Biochemist: The target is the KEOPS complex Pcc1-like subunit from Euryarchaeota.

Target sequence: MIKMDRKIKLKIYTPNKDIVYKALKMEIDSAPYKKTSTIFENNEDFLYLQISSKDLSALRGTFNSYMNWLKVIMENLDE

Starting nanobody, numbered sequentially: QVQLQESGGGLVQAGGSLKLSCTASGLTSSRYITGWFRQIARKKREFVASIVSRDGSTNYLDSVKGRFIISRDDAKNTLYLQMNSLKPEDTAVYYCAALAFIRDDGGRQPKFYWGQGTQVTVSS

In silico complex, binder last:
Amino acid sequence: MIKMDRKIKLKIYTPNKDIVYKALKMEIDSAPYKKTSTIFENNEDFLYLQISSKDLSALRGTFNSYMNWLKVIMENLDE
Amino acid sequence: QVQLQESGGGLVQAGGSLKLSCTASGLTSSRYITGWFRQIARKKREFVASIVSRDGSTNYLDSVKGRFIISRDDAKNTLYLQMNSLKPEDTAVYYCAALAFIRDDGGRQPKFYWGQGTQVTVSS
């Protein structure tokens, strides 16, 4: 059985796109997630977030962390 | 504990200028973003400007771009908002804010800190 990376891909639409990007990017770039890799891009119309891992538990943990961070940031930006 | 205190608000005629200050204490993280929000009467609080601690990059609300300038003096732990060419629609309570990631029981978490606000009134 060949183990492949599992991926979660998100498009995030927010009226505060540039601020949300800078806030999350600052922490994503410094996060010490050894079992996951993250692509995070500020596109013209949305933020693109991709999380990849061969470890499902690590994939879920990283996803949950990012969603919690996103929730707190968006709530404080009155979204 | 993090505390933010604004100053520099007041009454000014249209076309005039004001400089807001925000002194931060207790902010020990090297990874933070500081900025200004405003609340116009009977409206939701809106973003005005921000500056990232590490690289100094800035963002502005489109309607204030070119008129407002955010800056920091790191030696004084002070955030500034220079407001030029003020218009009556800029009348609002201006709030200083900081976003920092703080470690707690659930790992690193974003925390927002808010000042008490300073009134800016622009008369026609």
């Amino acid at each position: 059985m060949i183990k492949m990376d599992r991926k979660i891909k998100l498009k995030i639409y927010t009226p505060n796109k540039d601020i949300v990007y800078k806030a999350l990017k600052m922490e994503i770039d410094s996060a010490p997630y050894k079992k996951t890799s993250t692509i995070f891009e500020n596109n013209e119309d949305f933020l693109y977030l991709q999380i990849s891992s061969k470890d499902l538990s690590a994939l879920r943990g990283t996803f949950n962390s990012y969603m919690n961070w996103l929730k707190v940031i968006m709530e404080n930006l009155d979204e | 504990q993090v505390q933010l205190q604004e100053s520099g608000g007041g009454l000014v005629q249209a076309g005039g200028s004001l400089k807001l200050s925000c002194t931060a204490s207790g902010l020990t993280s090297s990874r933070y973003i500081t900025g200004w929000f405003r609340q116009i009467a009977r409206k939701k609080r809106e973003f005005v400007a921000s500056i990232v601690s590490r690289d100094g990059s800035t963002n502005y609300l489109d309607s204030v771009k070119g008129r407002f300038i955010i800056s920091r003096d790191d030696a004084k732990n002070t955030l500034y908002l220079q407001m030029n060419s003020l218009k009556p629609e800029d009348t609002a309570v201006y709030y200083c804010a900081a976003l920092a990631f703080i470690r707690d029981d659930g790992g690193r978490q974003p925390k927002f800190y808010w000042g008490q606000g300073t009134q800016v009134t622009v008369s026609s």

Structural biologist: Every structure and outcome here is a computed prediction, with no binding measurements behind it.

Biochemist: What happens with arginine in place of Pro110, in the nanobody's CDR3?

Structural biologist: The proline rests against the target's Trp69 and Val72. The mutation is expected to hurt, and the mutant has no dependable docked position. A long, charged side chain probably suits this hydrophobic patch less than a compact ring does.

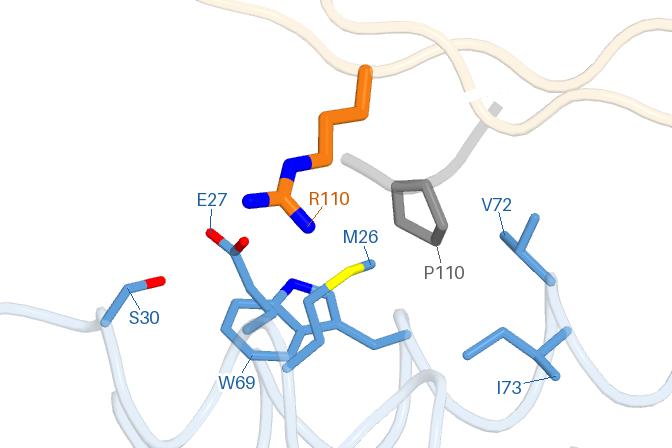
Arginine in place of Pro110, overlaid on the earlier pose near target Trp69 and Val72, with the old side chain gray, the new orange and target residues blue. Each close-up shows one of several predicted models, with close polar atoms joined by dashes; the text follows the consensus of the predictions, so the two can differ.

Biochemist: And tyrosine in place of Arg108, in the same loop?

Structural biologist: The arginine lies along the target's Glu27, forming a salt bridge, while its backbone hydrogen-bonds to target Trp69. Tyrosine is expected to hurt. The binding arrangement becomes uncertain, plausibly because a neutral ring cannot supply the charge pairing.

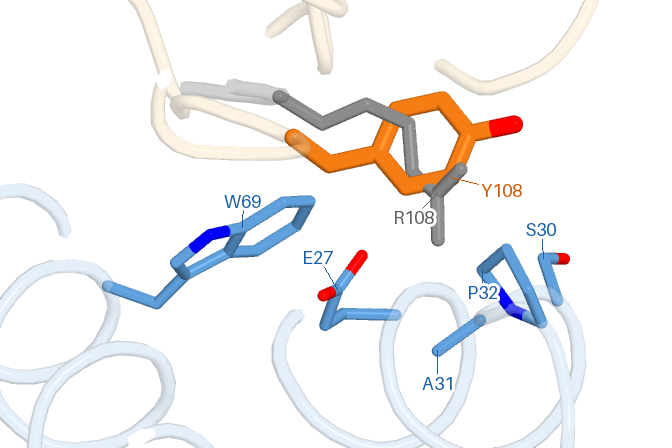
Tyrosine in place of Arg108, near target Glu27 and Trp69.

Biochemist: How about tyrosine in place of Lys111?

Structural biologist: This CDR3 lysine makes no consistent contact with the target. Replacing it is expected to hurt, leaving the nanobody's placement unresolved. The contacts don't explain why.

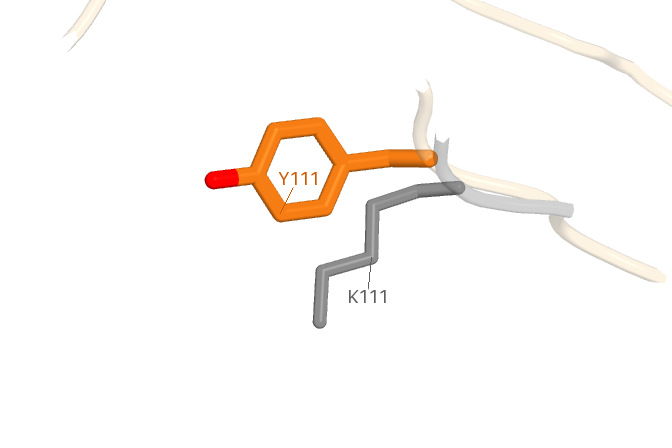
Tyrosine in place of Lys111, overlaid on the earlier pose, with no target residue close enough to show.

Biochemist: What does aspartate in place of Ser57 do?

Structural biologist: The serine, in CDR2, just grazes the target's Lys22. This mutation is expected to make little difference, so the starting design remains the template. Aspartate forms a salt bridge with that lysine, but the nanobody's Trp114 loses its hydrogen bond to target Asn76, perhaps offsetting the gain.

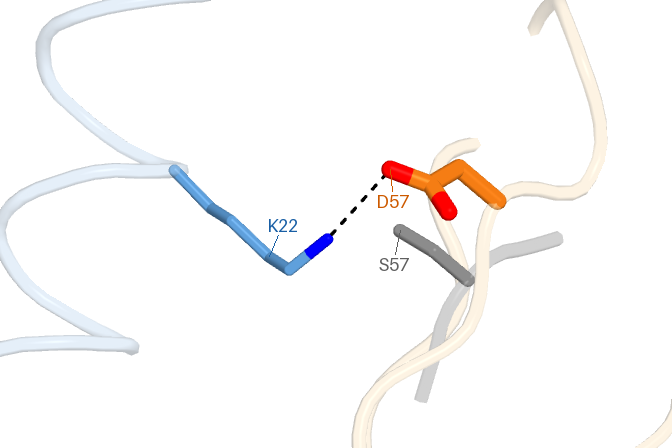
Aspartate in place of Ser57, beside target Lys22.

Biochemist: Suppose we have isoleucine in place of Arg108?

Structural biologist: That replaces the salt-bridge partner of target Glu27, and it is expected to hurt. No clear docking emerges. Isoleucine offers a hydrophobic surface, but presumably that cannot stand in for the charge.

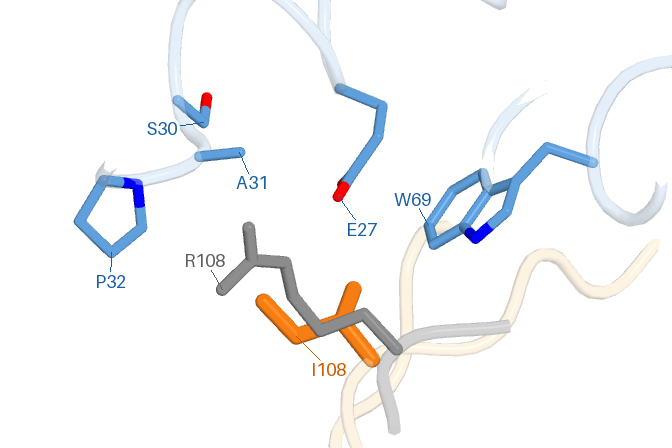
Isoleucine in place of Arg108, near target Glu27 and Trp69.

Biochemist: What about threonine in place of Ile33, in CDR1?

Structural biologist: The isoleucine nestles against Lys22, Ala23 and Met26 on a target helix. Threonine is expected to hurt, and the complex cannot be placed reliably. Though similarly branched, it is smaller and more polar, so it probably covers that patch less well.

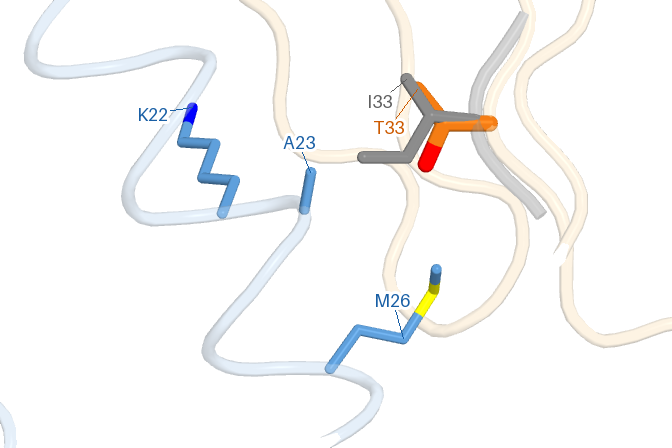
Threonine in place of Ile33, overlaid on the earlier pose near target Lys22, Ala23 and Met26.

Biochemist: And valine in place of Arg108?

Structural biologist: Again the original residue pairs with target Glu27. Like the other replacements here, valine is expected to hurt and leaves the docking in doubt. Their shapes differ, so the shared loss of a long, positive side chain is the likely cause.

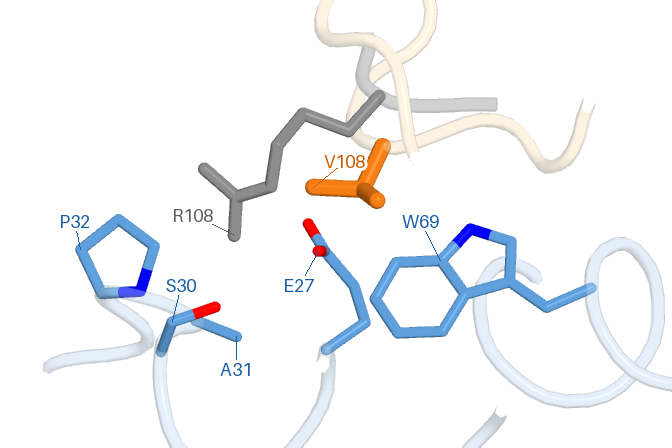
Valine in place of Arg108, overlaid on the earlier pose near target Glu27 and Trp69.

Biochemist: How does methionine in place of Phe112 fare?

Structural biologist: This CDR3 ring leans on the target's Ile73 and Asn76. The swap is expected to hurt, with no trustworthy bound arrangement. Methionine is hydrophobic too, but its flexible chain may be a poor substitute for a broad, rigid face.

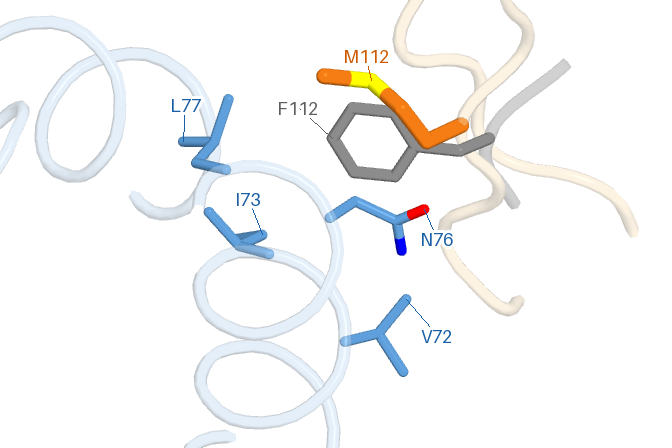
Methionine in place of Phe112, near target Ile73 and Asn76.

Biochemist: What of isoleucine in place of Pro110?

Structural biologist: Here the proline touches target Trp69 and Val72. Isoleucine is expected to hurt, and its docking is unsettled. Since both charged and hydrophobic replacements do worse, proline's shape or its restraint of the loop backbone probably matters.

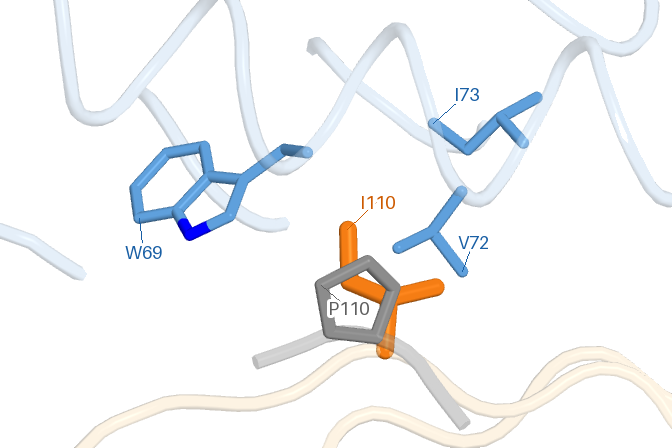
Isoleucine in place of Pro110, near target Trp69, Val72 and Ile73.

Biochemist: And leucine in place of Phe101?

Structural biologist: The phenylalanine, in CDR3, spans the target's Met26, Glu27 and Trp69. Shrinking it is expected to hurt. The mutant finds no convincing position, perhaps because leucine lacks the reach and aromatic surface to bridge those two target helices.

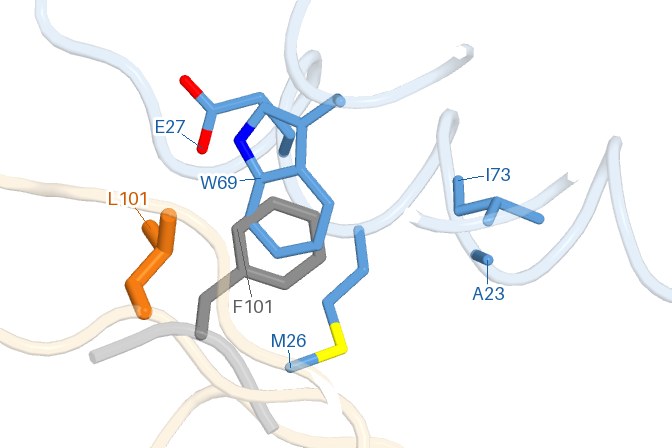
Leucine in place of Phe101, near target Met26, Glu27 and Trp69.

Biochemist: What happens with tyrosine in place of Leu99?

Structural biologist: This CDR3 leucine sits against target Ala23. The larger residue is expected to hurt, and how the mutant would dock is unclear. A bulky ring with a hydroxyl may crowd this nonpolar spot.

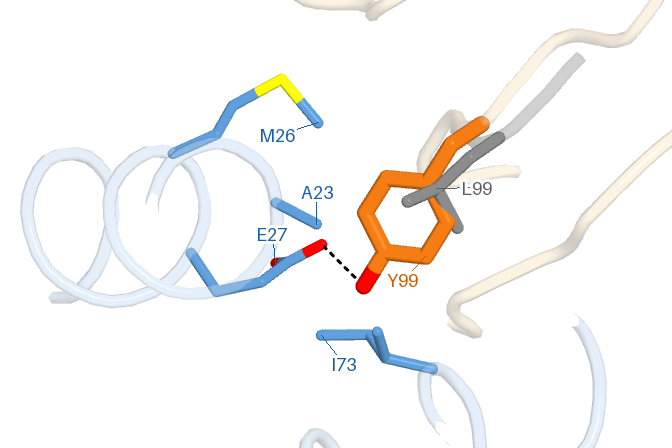
Tyrosine in place of Leu99, near target Ala23 and Ile73.

Biochemist: How about lysine in place of Tyr32, in CDR1?

Structural biologist: The tyrosine only brushes target Met26. The mutation is expected to be about neutral and is not carried forward. Lysine makes the same marginal contact. Elsewhere, the nanobody's Arg54 gains a hydrogen bond to target Ser30 and its Leu99 reaches target Ile73, while its Arg31 loses touch with Ser30 and its Arg108 loses the backbone bond to target Trp69. These shifts may cancel out.

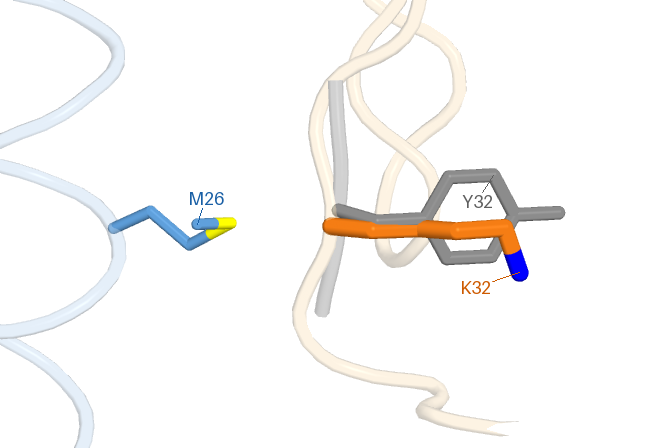
Lysine in place of Tyr32, beside target Met26.

Biochemist: And threonine in place of Arg54?

Structural biologist: In the template, this CDR2 arginine has no lasting contact with the target. Threonine is expected to help, and this mutant becomes the template. The new residue merely skims target Met26, which the nanobody's Phe101 no longer contacts. However, its Arg108 now lies against target Ala31 and Trp69 and hydrogen-bonds to the backbone of Ala31. The benefit seems indirect, possibly from better seating of CDR3.

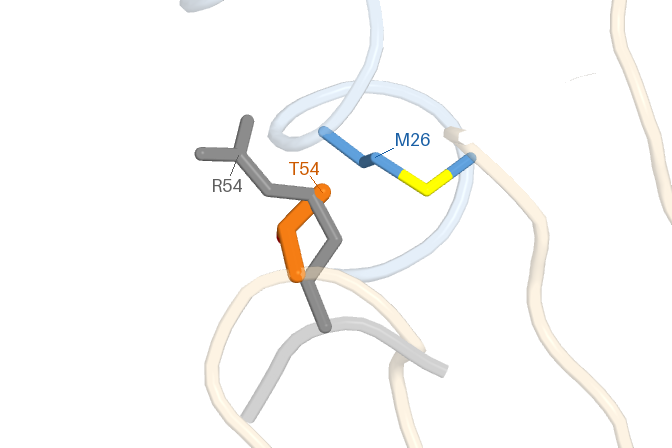
Threonine in place of Arg54, beside target Met26.

Biochemist: What does threonine in place of Asn59 do?

Structural biologist: The asparagine, also in CDR2, rests against target Lys22. This mutation is expected to help greatly, so the template now carries both threonines. Thr59 hydrogen-bonds to Lys22, which already bonds to the backbone of the nanobody's Thr58. The short side chain probably positions its hydroxyl well for that lysine, though one bond may not explain the whole gain.

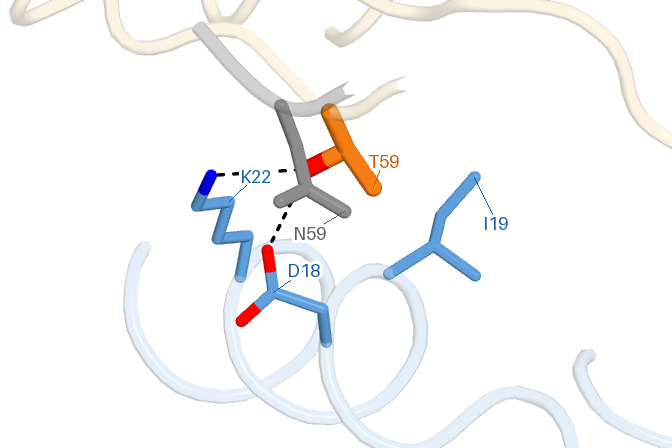
Threonine in place of Asn59, near target Asp18, Ile19 and Lys22.

Biochemist: On this template, what about arginine in place of Pro110?

Structural biologist: The proline now contacts target Ile73 as well as Trp69 and Val72. Arginine is expected to hurt badly, and again no reliable docking results. The CDR2 mutations apparently do not relieve the need for a compact, rigid residue here.

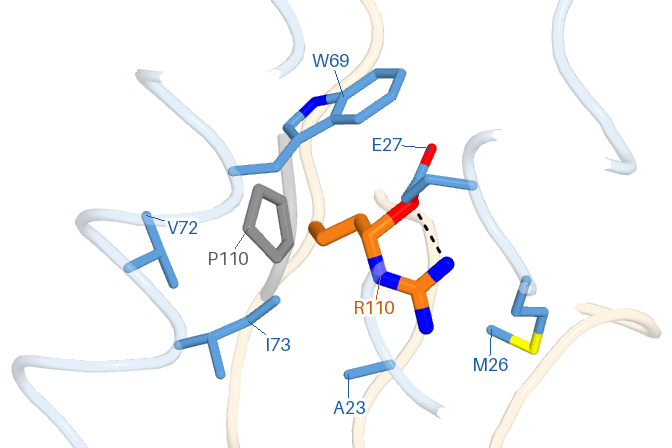
Arginine in place of Pro110, near target Trp69, Val72 and Ile73.

Biochemist: And isoleucine in place of Arg108, with both threonines present?

Structural biologist: The arginine now touches target Glu27, Ala31, Tyr33 and Trp69, with its salt bridge and both hydrogen bonds. Isoleucine is expected to hurt. It keeps contact with Glu27 and Trp69, including the backbone bond, but loses the salt bridge and the links to Ala31 and Tyr33. The nanobody's Arg31 and Trp114 gain hydrogen bonds to target Ser30 and Asn76, respectively, and its Phe101 regains target Met26, seemingly without making up for arginine's charge and reach.

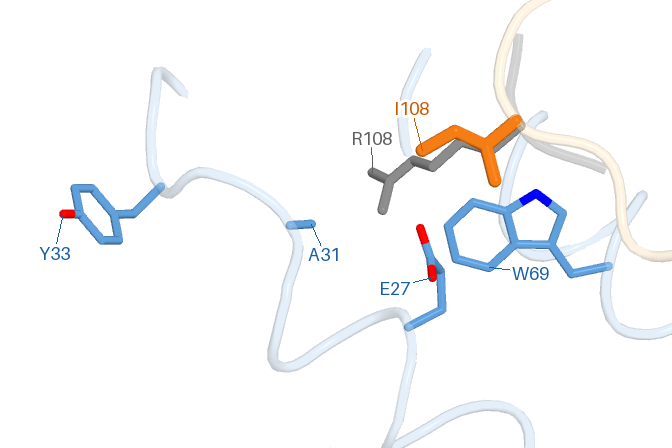
Isoleucine in place of Arg108, near target Glu27, Ala31, Tyr33 and Trp69.

Biochemist: How does leucine in place of Arg103 fare?

Structural biologist: This CDR3 arginine has no regular partner on the target. The mutation is expected to hurt, although leucine has none either. The nanobody's Arg31 gains a hydrogen bond to target Ser30, but its Arg108 loses the bond to target Ala31 and contact with target Tyr33. Arg103 may help shape the loop.

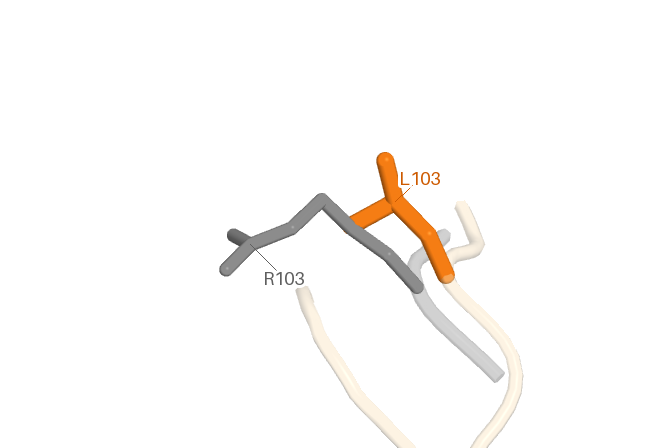
Leucine in place of Arg103, with no target residue close enough to show.

Biochemist: What about alanine in place of Ile33?

Structural biologist: The isoleucine still covers target Lys22, Ala23 and Met26. Trimming it is expected to hurt severely. Alanine retains only a faint contact with Met26, and the nanobody's Arg108 loses its bond to target Ala31 and contact with target Tyr33. Its Phe101 and Trp114 pick up target Met26 and Asn76, respectively. Together with threonine here, this suggests that the site needs hydrophobic bulk.

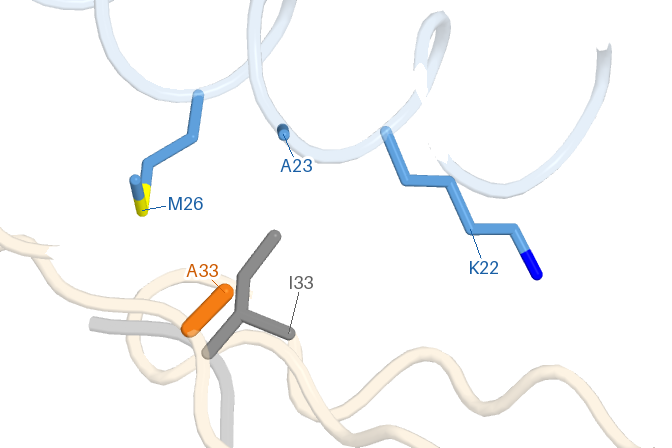
Alanine in place of Ile33, near target Lys22, Ala23 and Met26.

Biochemist: And tyrosine in place of Lys111 on this template?

Structural biologist: The lysine still makes no sustained target contact. Tyrosine is expected to hurt a great deal, while also staying clear of the target. The nanobody's Arg108 loses its bond to target Ala31 and its packing against target Tyr33 and Trp69, though Arg31, Phe101 and Trp114 on the nanobody gain contacts. A disturbed CDR3 conformation could account for both results with this mutation.

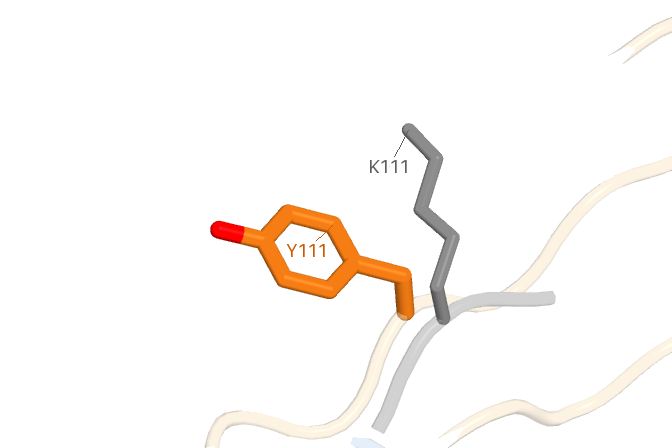
Tyrosine in place of Lys111, with no target residue close enough to show.

Biochemist: Which design comes out best?

Structural biologist: The one with threonine in place of both Arg54 and Asn59. It is expected to do far better than the starting nanobody, although its predicted interface is only moderately certain.

Final sequence: QVQLQESGGGLVQAGGSLKLSCTASGLTSSRYITGWFRQIARKKREFVASIVSTDGSTTYLDSVKGRFIISRDDAKNTLYLQMNSLKPEDTAVYYCAALAFIRDDGGRQPKFYWGQGTQVTVSS

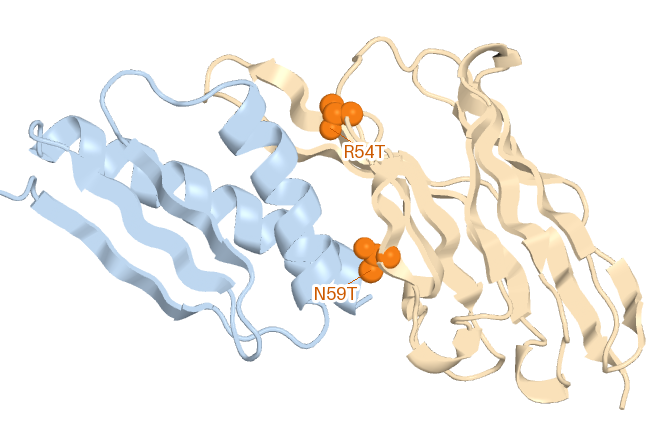
The final complex, with the target pale blue, the nanobody pale orange and the mutated side chains as orange spheres.

Biochemist: So what does this target want from a binder?

Structural biologist: The predictions favor a hydrophobic core across two target helices: the nanobody's Ile33 against target Ala23 and Met26, medium-sized Leu99 against Ala23 and Ile73, aromatic Phe101 and rigid Pro110 against Trp69, and aromatic Phe112 against Ile73 and Asn76.

Around that core, they favor long, positive Arg108 for target Glu27 and the Ala31 backbone, a hydrogen-bonding threonine at nanobody position 59 for target Lys22, and threonine over arginine at position 54. The nanobody's Arg31, Phe37, Phe47, Val52, Thr58 and Gln109 also make contacts, but their preferences are untested.

The predictions argue against shrinking Ile33 or the CDR3 aromatics, enlarging Leu99, replacing Pro110 or neutralizing Arg108. They also favor keeping the nanobody's Arg103 and Lys111, which may support CDR3 despite having no steady contact with the target.